The starting design was a 65-residue minibinder that laid two helices across the strands of a calcium-binding protein from an unclassified Planktothrix (possibly a single domain of it).

Target: MIFGGLGNDTLSGDLGNDTVLGETGNDLLVGNVGDDLLSGGSGNDNLYGGDGKDLIHGGQGDDLVDGANGDDFITGDLGNDTLNGGVGSDSLIGGQGADIFMLNPGENADFILDFVGGEDLLKLTQNYSFNQLTILQGSGTQAGNTLIQVAANNELLATLIGVPANSITANSFTLN

Starting binder: DDDDDEEEEEIRLKLFFLKEMYRVLERYYKKMKNSDDGLPFPIEQMQFFMERIERLIEELEEERQ

In silico complex, binder last:
């Protein structure tokens, strides 16, 4: 278990299943290889999961979180957070504040568990724009959920849990 | 000097952050578990991490003895 303490720290887990705690300050946390537990604490932190199944908690402040490879679980908690699941099937919780969820074509679909229209935003990467998407209301067991797909090939980018599809418009996406 | 106090404070802070992560997972786990439309994969992920955090808390509590 690795502690940053006070001040702006850079902390690395390296190999193995690590627990990395930034505590206070604007910290850089890197899990690297293994199934890691990362918490930024307070401050505006940068958190990178690396390889493996990581749990990444931003904490208080405006945090940048990248799960990288593997099936990750990411929470932003308090503040205006930017969350990237990366490669793999990831689960993302923005928490309170105006959060940005990154959607990456070609990097497997994510589950976004608490998207709030009018508060949170989606950010498309790879030079995609809203006009290249299909926004679908789920069916069957997913009837309460929204699926976001690339229109050209039906690649699933995200499932927004508990969100009506008709609430997702171009205004739900970041400006570029 | 207070080396034992520093070690006990470190354990207390570790427990604090582990419990914070656990509370966030538990809140969403209960919401999704109670939903007929809940997806199995996020629920299984939350269980996986909650169980691991419980073991870490137990290990830290044993160190305080």
């Amino acid at each position: 278990m690795i502690f940053g303490g006070l001040g702006n720290d850079t902390l690395s887990g390296d190999l193995g299943n690590d627990t990395v705690l930034g505590e206070t300050g604007n910290d850089l946390l890197v899990g690297n290889v293994g199934d890691d537990l990362l918490s930024g604490g307070s401050g505006n932190d940068n958190l990178y999961g690396g390889d493996g199944k990581d749990l990444i908690h931003g904490g208080q402040g405006d945090d940048l979180v990248d799960g990288a490879n593997g099936d990750d679980f990411i929470t932003g908690d308090l503040g205006n957070d930017t969350l990237n699941g990366g490669v793999g099937s990831d689960s993302l919780i923005g928490g309170q504040g105006a959060d940005i969820f990154m959607l990456n074509p070609g990097e497997n679909a994510d589950f976004i568990l608490d998207f709030v229209g009018g508060e949170d935003l989606l950010k498309l990467t790879q030079n995609y724009s809203f006009n290249q998407l299909t926004i679908l209301q789920g069916s069957g067991t997913q009837a309460g959920n929204t699926l976001i797909q690339v229109a050209a090939n039906n690649e699933l980018l995200a499932t927004l849990i508990g969100v009506p599809a008709n609430s997702i418009t171009a205004n739900s996406f970041t400006l570029n | 000097d207070d080396d034992d106090d520093e070690e006990e404070e470190e354990i207390r802070l570790k427990l604090f952050f582990l419990k914070e992560m656990y509370r966030v997972l538990e809140r969403y786990y209960k919401k999704m578990k109670n939903s007929d439309d809940g997806l199995p994969f996020p629920i299984e992920q939350m269980q996986f991490f909650m169980e691991r955090i419980e073991r870490l808390i137990e290990e830290l509590e044993e160190e305080r003895q």

Binder M21, L25, M46 and F49 covered a hydrophobic patch around target L37, L55 and F73. Binder Y28, Q45 and R52 supplied hydrogen bonds, while the connecting loop lay by target F111 and I161. All structures and outcomes here were predicted, not measured, and real binding may differ.

## Variant 1

M21->L with Q45->R was expected to weaken binding. Binder M21 had rested on target L55 and H57, while binder Q45 hydrogen-bonded to target S91 and the D72 backbone. Arginine may have been too long for that site, but without a reliable pose the cause stayed open.

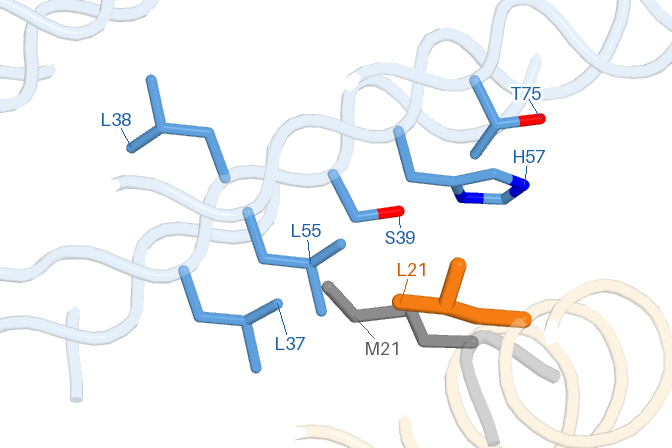
M21->L near target L55 and H57, with the old side chain gray, the new one orange and target residues blue. In every panel, a dashed line is a polar contact in that particular model; the text goes by what most predictions agree on, which may be fewer bonds.

## Variant 2

Swapping in V24->L and F49->L gave a much weaker predicted binder, which could not be placed confidently. Binder V24 had touched target T75, and binder F49 had spanned target L37, D54, L55 and F73. Leucine plausibly covered that patch less well than a ring.

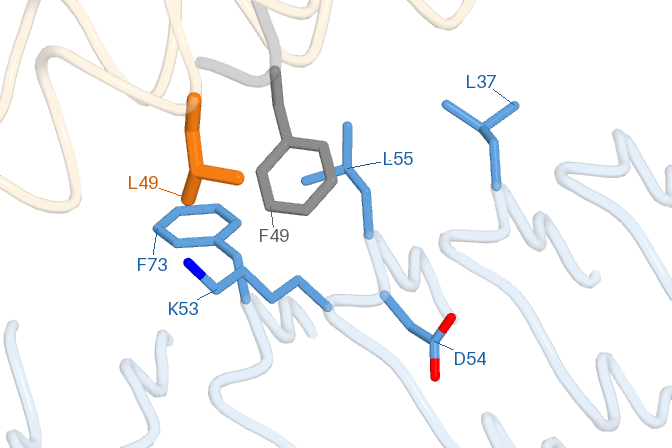
F49->L beside target L37, L55 and F73.

## Variant 3

Carrying Y28->N and Q45->Y, the binder fell far behind the template, still the starting design, in predicted binding. Binder Y28 had reached target I93 and hydrogen-bonded to D114, probably too far for asparagine. Binder Q45's hydrogen-bonding amide went too, and no dependable pose emerged.

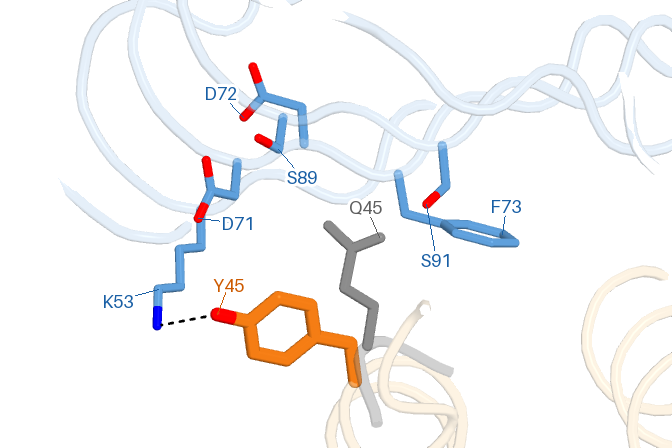
Q45->Y near target D72, F73 and S91.

## Variant 4

M21->F plus F49->K was predicted to weaken binding greatly. The pose was uncertain, but lysine would put a charge against target L37, L55 and F73, and a rigid ring at binder position 21 might crowd target H57.

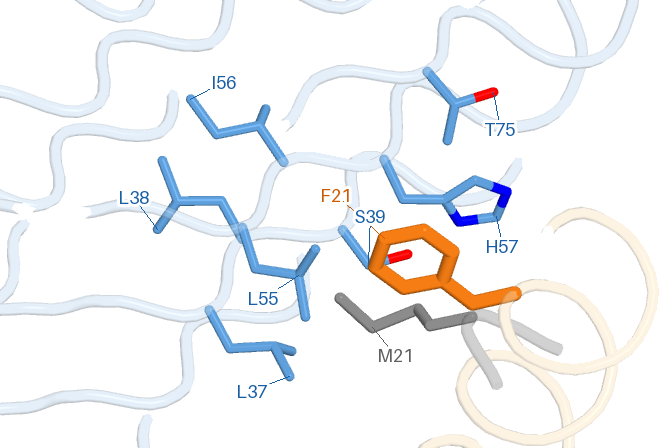
M21->F among target S39, L55 and H57.

## Variant 5

With D37->L and I53->L swapped in, the binder ended up stronger in prediction and became the template. Binder D37 had only grazed a target loop, whereas leucine settled against target G144 and G162. Glycines expose backbone that may suit a nonpolar neighbor better than a carboxylate. Binder L53 also made fuller contact with target L55, so either mutation could have helped.

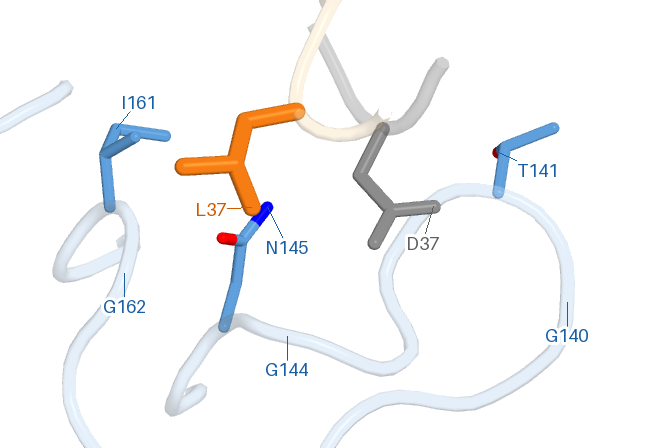
D37->L beside target G144, N145 and G162.

## Variant 6

The variant carrying Y28->I, M46->L and F49->L badly underperformed the template in modelled binding and had no trustworthy pose. It gave up the rings over target I93 and L55 and the methionine against target F73. Staying hydrophobic was apparently not enough without the right reach and shape.

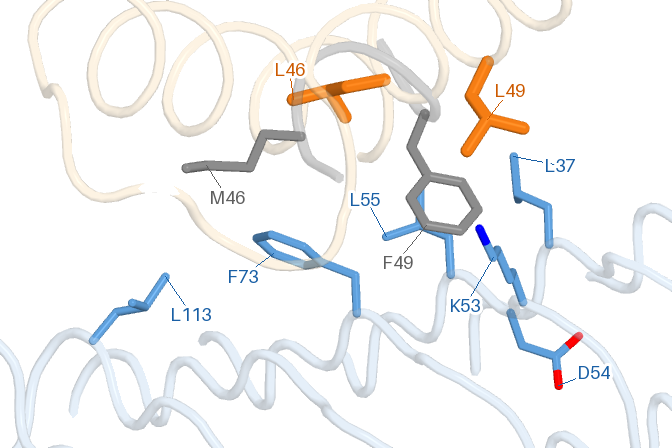
F49->L and M46->L around target L55 and F73.

## Variant 7

F17->M with L56->E was expected to improve binding, and both were kept. Binder M17 retained target L21 and E23 while trading G41 for S39. Binder L56 had scarcely reached target T19, but glutamate hydrogen-bonded to it and leaned on target L37, suggesting that this edge suits a polar partner. Binder R52 also gained a hydrogen bond to the target D18 backbone.

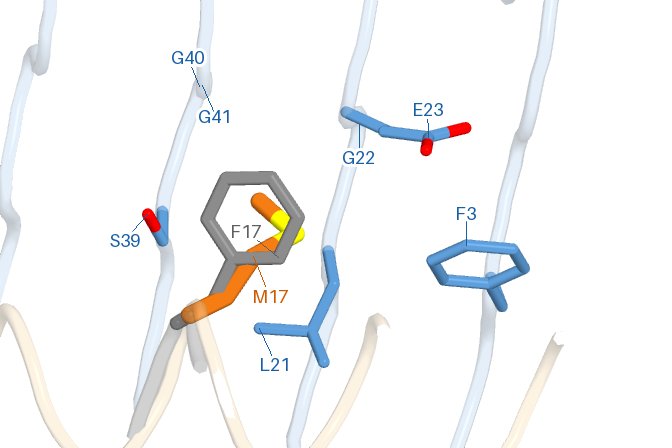
F17->M near target L21, E23 and S39.

## Variant 8

Introducing L39->F and P42->W left a far weaker predicted binder with no confident placement. Both original residues had sat against target F111, around the start of the binder's second helix. Two large rings may have overfilled that corner, or losing proline may have altered the turn.

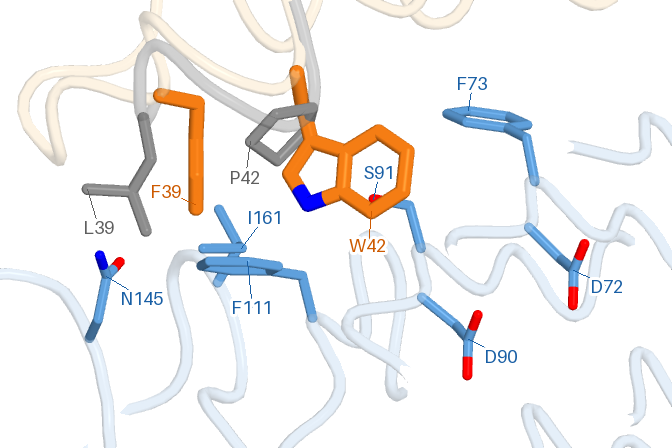
P42->W and L39->F, laid onto the earlier design's pose, near target F73, F111 and I161.

## Variant 9

With M46->F and F49->W, the binder trailed the template in predicted binding. Both rings kept the old contacts, with binder F46 adding target L113 and binder W49 adding target D35 and D36. However, binder L39 lost target F111 and I161, so extra bulk in the center may have unseated the loop.

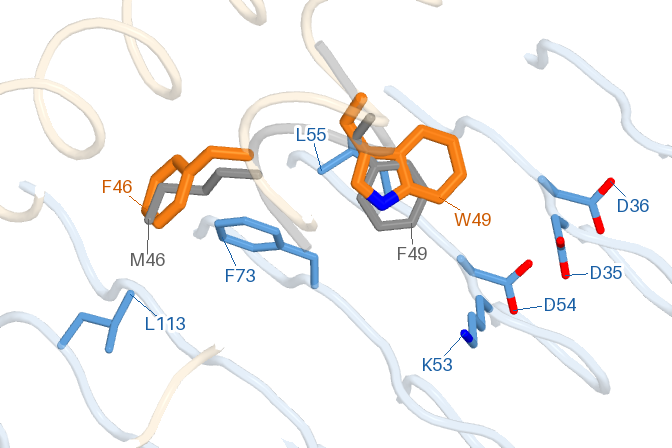
F49->W and M46->F near target D35, L55, F73 and L113.

## Variant 10

E9->R, K14->M and F41->H together were expected to leave binding about as it was, and were not kept. Binder R9 only brushed target E23, and binder M14 covered target M1, F3 and L21 as lysine had. Binder H41 preserved phenylalanine's contacts and added a hydrogen bond to the target S89 backbone, with no evident net benefit.

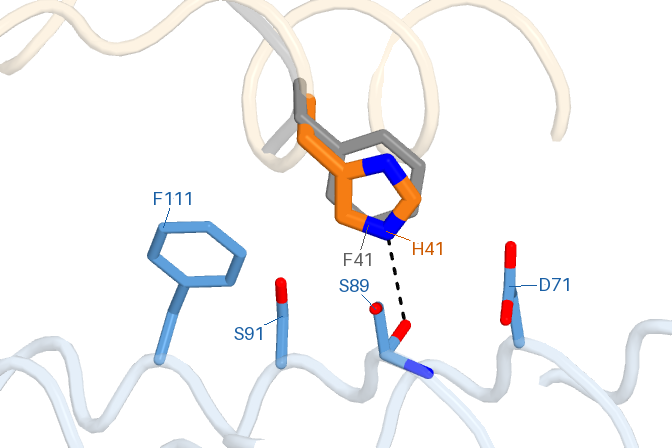
F41->H beside target D71, S89 and F111.

## Variant 11

Swapping in Q45->Y and R52->D made predicted binding much weaker. The pose shifted, with binder Y45 meeting target D35 and K53 instead of D72, F73 and S91. Binder R52 had hydrogen-bonded to the backbone of target N17, D18 and D35. Aspartate cannot donate such bonds and was probably repelled by this acidic stretch.

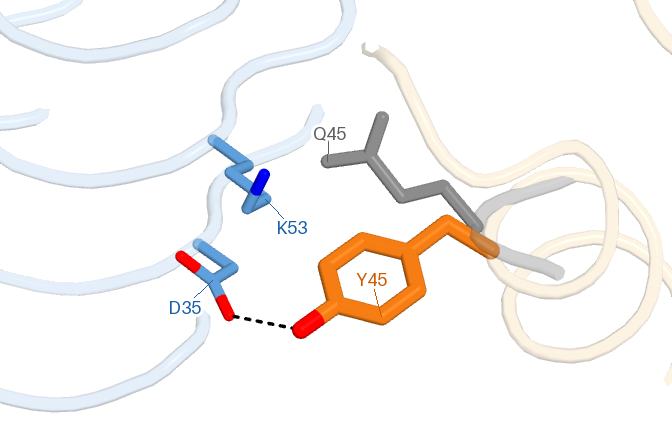
Q45->Y near target D35 and K53, with the old binder laid onto the new pose.

## Variant 12

The binder bearing Y28->N, Q45->K and R52->N fell far short of the template in computed binding. No reliable pose was found. Both asparagines were presumably too short to reach the old partners, and lysine could not reproduce glutamine's paired donor and acceptor beside target D72 and S91.

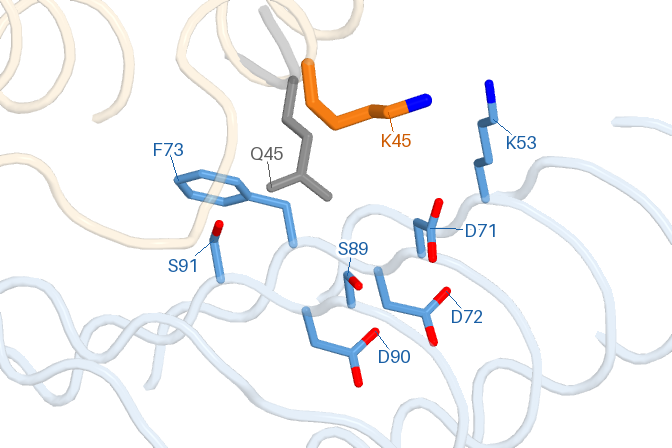
Q45->K, laid onto the earlier design's pose, near target D72, F73 and S91.

## Variant 13

L18->Q with L25->M was predicted to weaken binding. Binder position 18 remained marginal to the interface, and binder M25 still met target L55 and F73. Binder M21 lost target L55 and binder E56 lost target L37, hinting at an indirect packing disturbance.

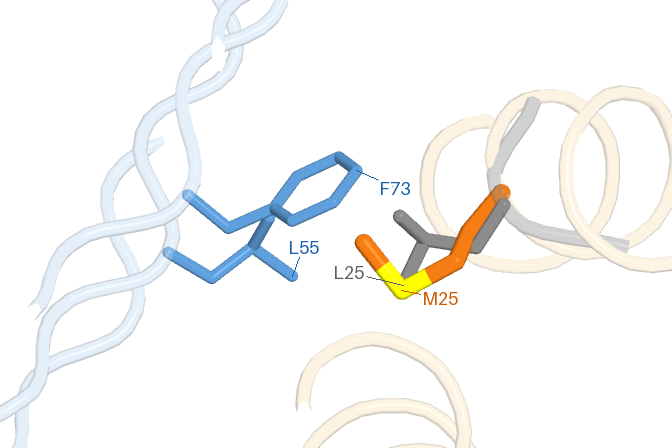
L25->M beside target L55 and F73.

## Variant 14

After L37->N, R52->Y and E56->Y went in, the binder ended up far weaker in prediction. Binder N37 traded target I161 for G144 and a backbone hydrogen bond to N145, and binder Y56 still bonded to target T19. Binder Y52 lay on target L37 but made none of arginine's bonds to the target backbone, a likely though unisolated cost.

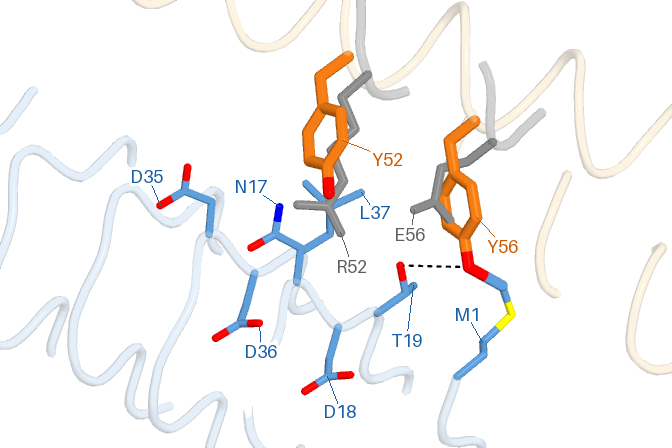
R52->Y and E56->Y near target D18, T19, D35 and L37.

## Variant 15

Carrying L13->Q, L39->V and P40->E, the binder outperformed the template in predicted binding and replaced it. Binder Q13 stayed against target F3 and E23, adding a hydrogen bond to E23 that leucine could not offer. Binder V39 kept only target I161, and binder E40, like the proline, had no steady contact. The new bond may have helped, while the contacts showed no benefit from the other two mutations.

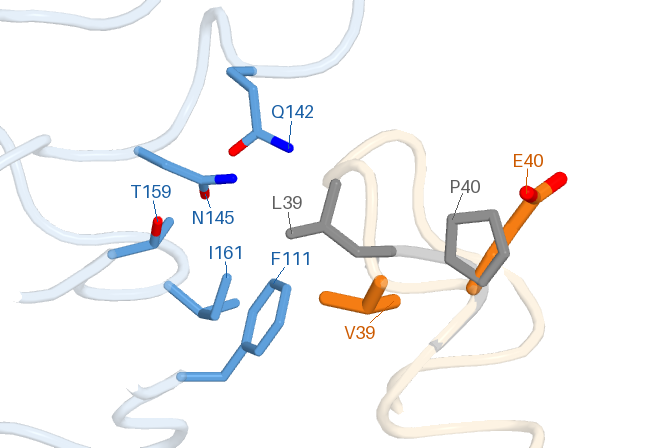
L39->V and P40->E near target F111, Q142 and I161.

## Variant 16

M32->Q plus R52->K was expected to weaken binding. Binder Q32 only skimmed target L113, where methionine had packed. Binder K52 retained the charge and the contact with target L37 but lost the hydrogen bonds, suggesting that arginine's forked guanidinium mattered beyond its charge.

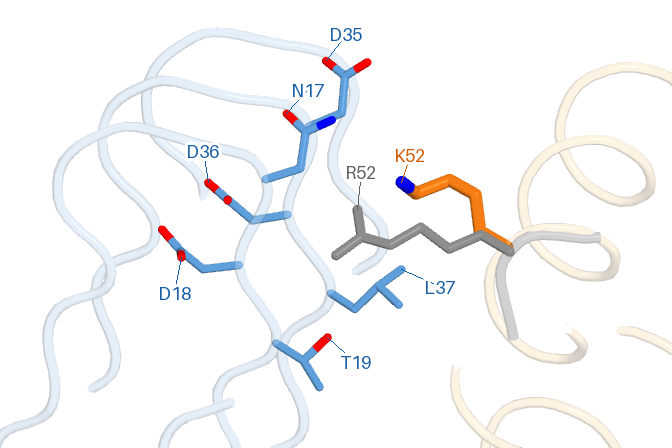
R52->K beside target N17, D18, D35 and L37.

## Variant 17

Swapping in D4->E and K14->M left predicted binding much like the template's, so neither was kept. Neither acid at binder position 4 steadily touched the target. Binder M14 again matched lysine's contacts with target M1, F3 and L21, which apparently needed a long chain more than a charge.

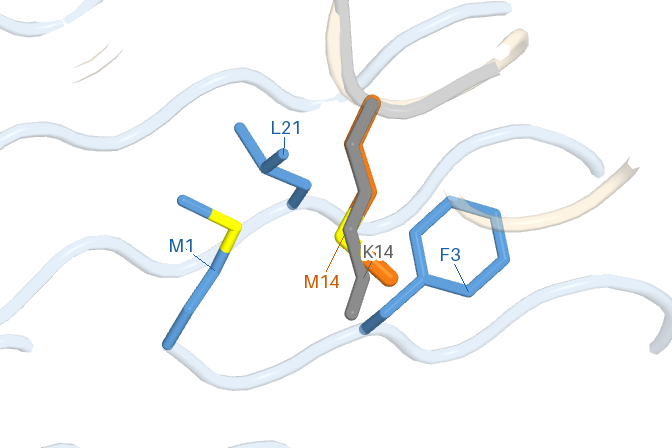
K14->M against target M1, F3 and L21.

## The resulting design

Variant 15 was the best overall, with far better predicted binding than the start. It carried L13->Q, F17->M, D37->L, L39->V, P40->E, I53->L and L56->E.

Final binder: DDDDDEEEEEIRQKLFMLKEMYRVLERYYKKMKNSDLGVEFPIEQMQFFMERLEREIEELEEERQ

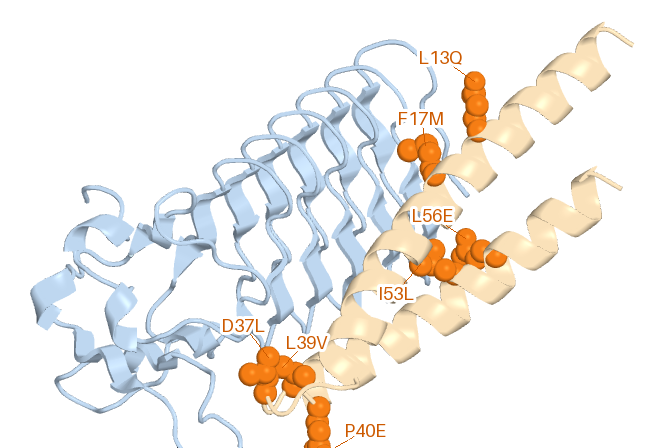
The whole final complex, with the target pale blue, the binder pale orange and side chains changed from the start as orange spheres.

Because mutations always came in groups, preferences at single positions remained inferences. In the center, the predictions favored binder F49 with M21, L25 and M46 over target L55 and F73, and binder Y28 reaching target I93. Around that core they favored hydrogen bonds, from binder Q45 to target D72 and S91, from binder R52 to the target N17, D18 and D35 backbone, and from binder Q13 and E56 to target E23 and T19, respectively. They also favored methionine at binder position 17 and aliphatic residues at 37 and 39 by target I161, while tolerating methionine at binder position 14 and histidine at 41.

The predictions went against combinations that shrank, enlarged or charged binder F49, shortened Y28, replaced Q45 or R52, or put large aromatics at binder positions 39 and 42.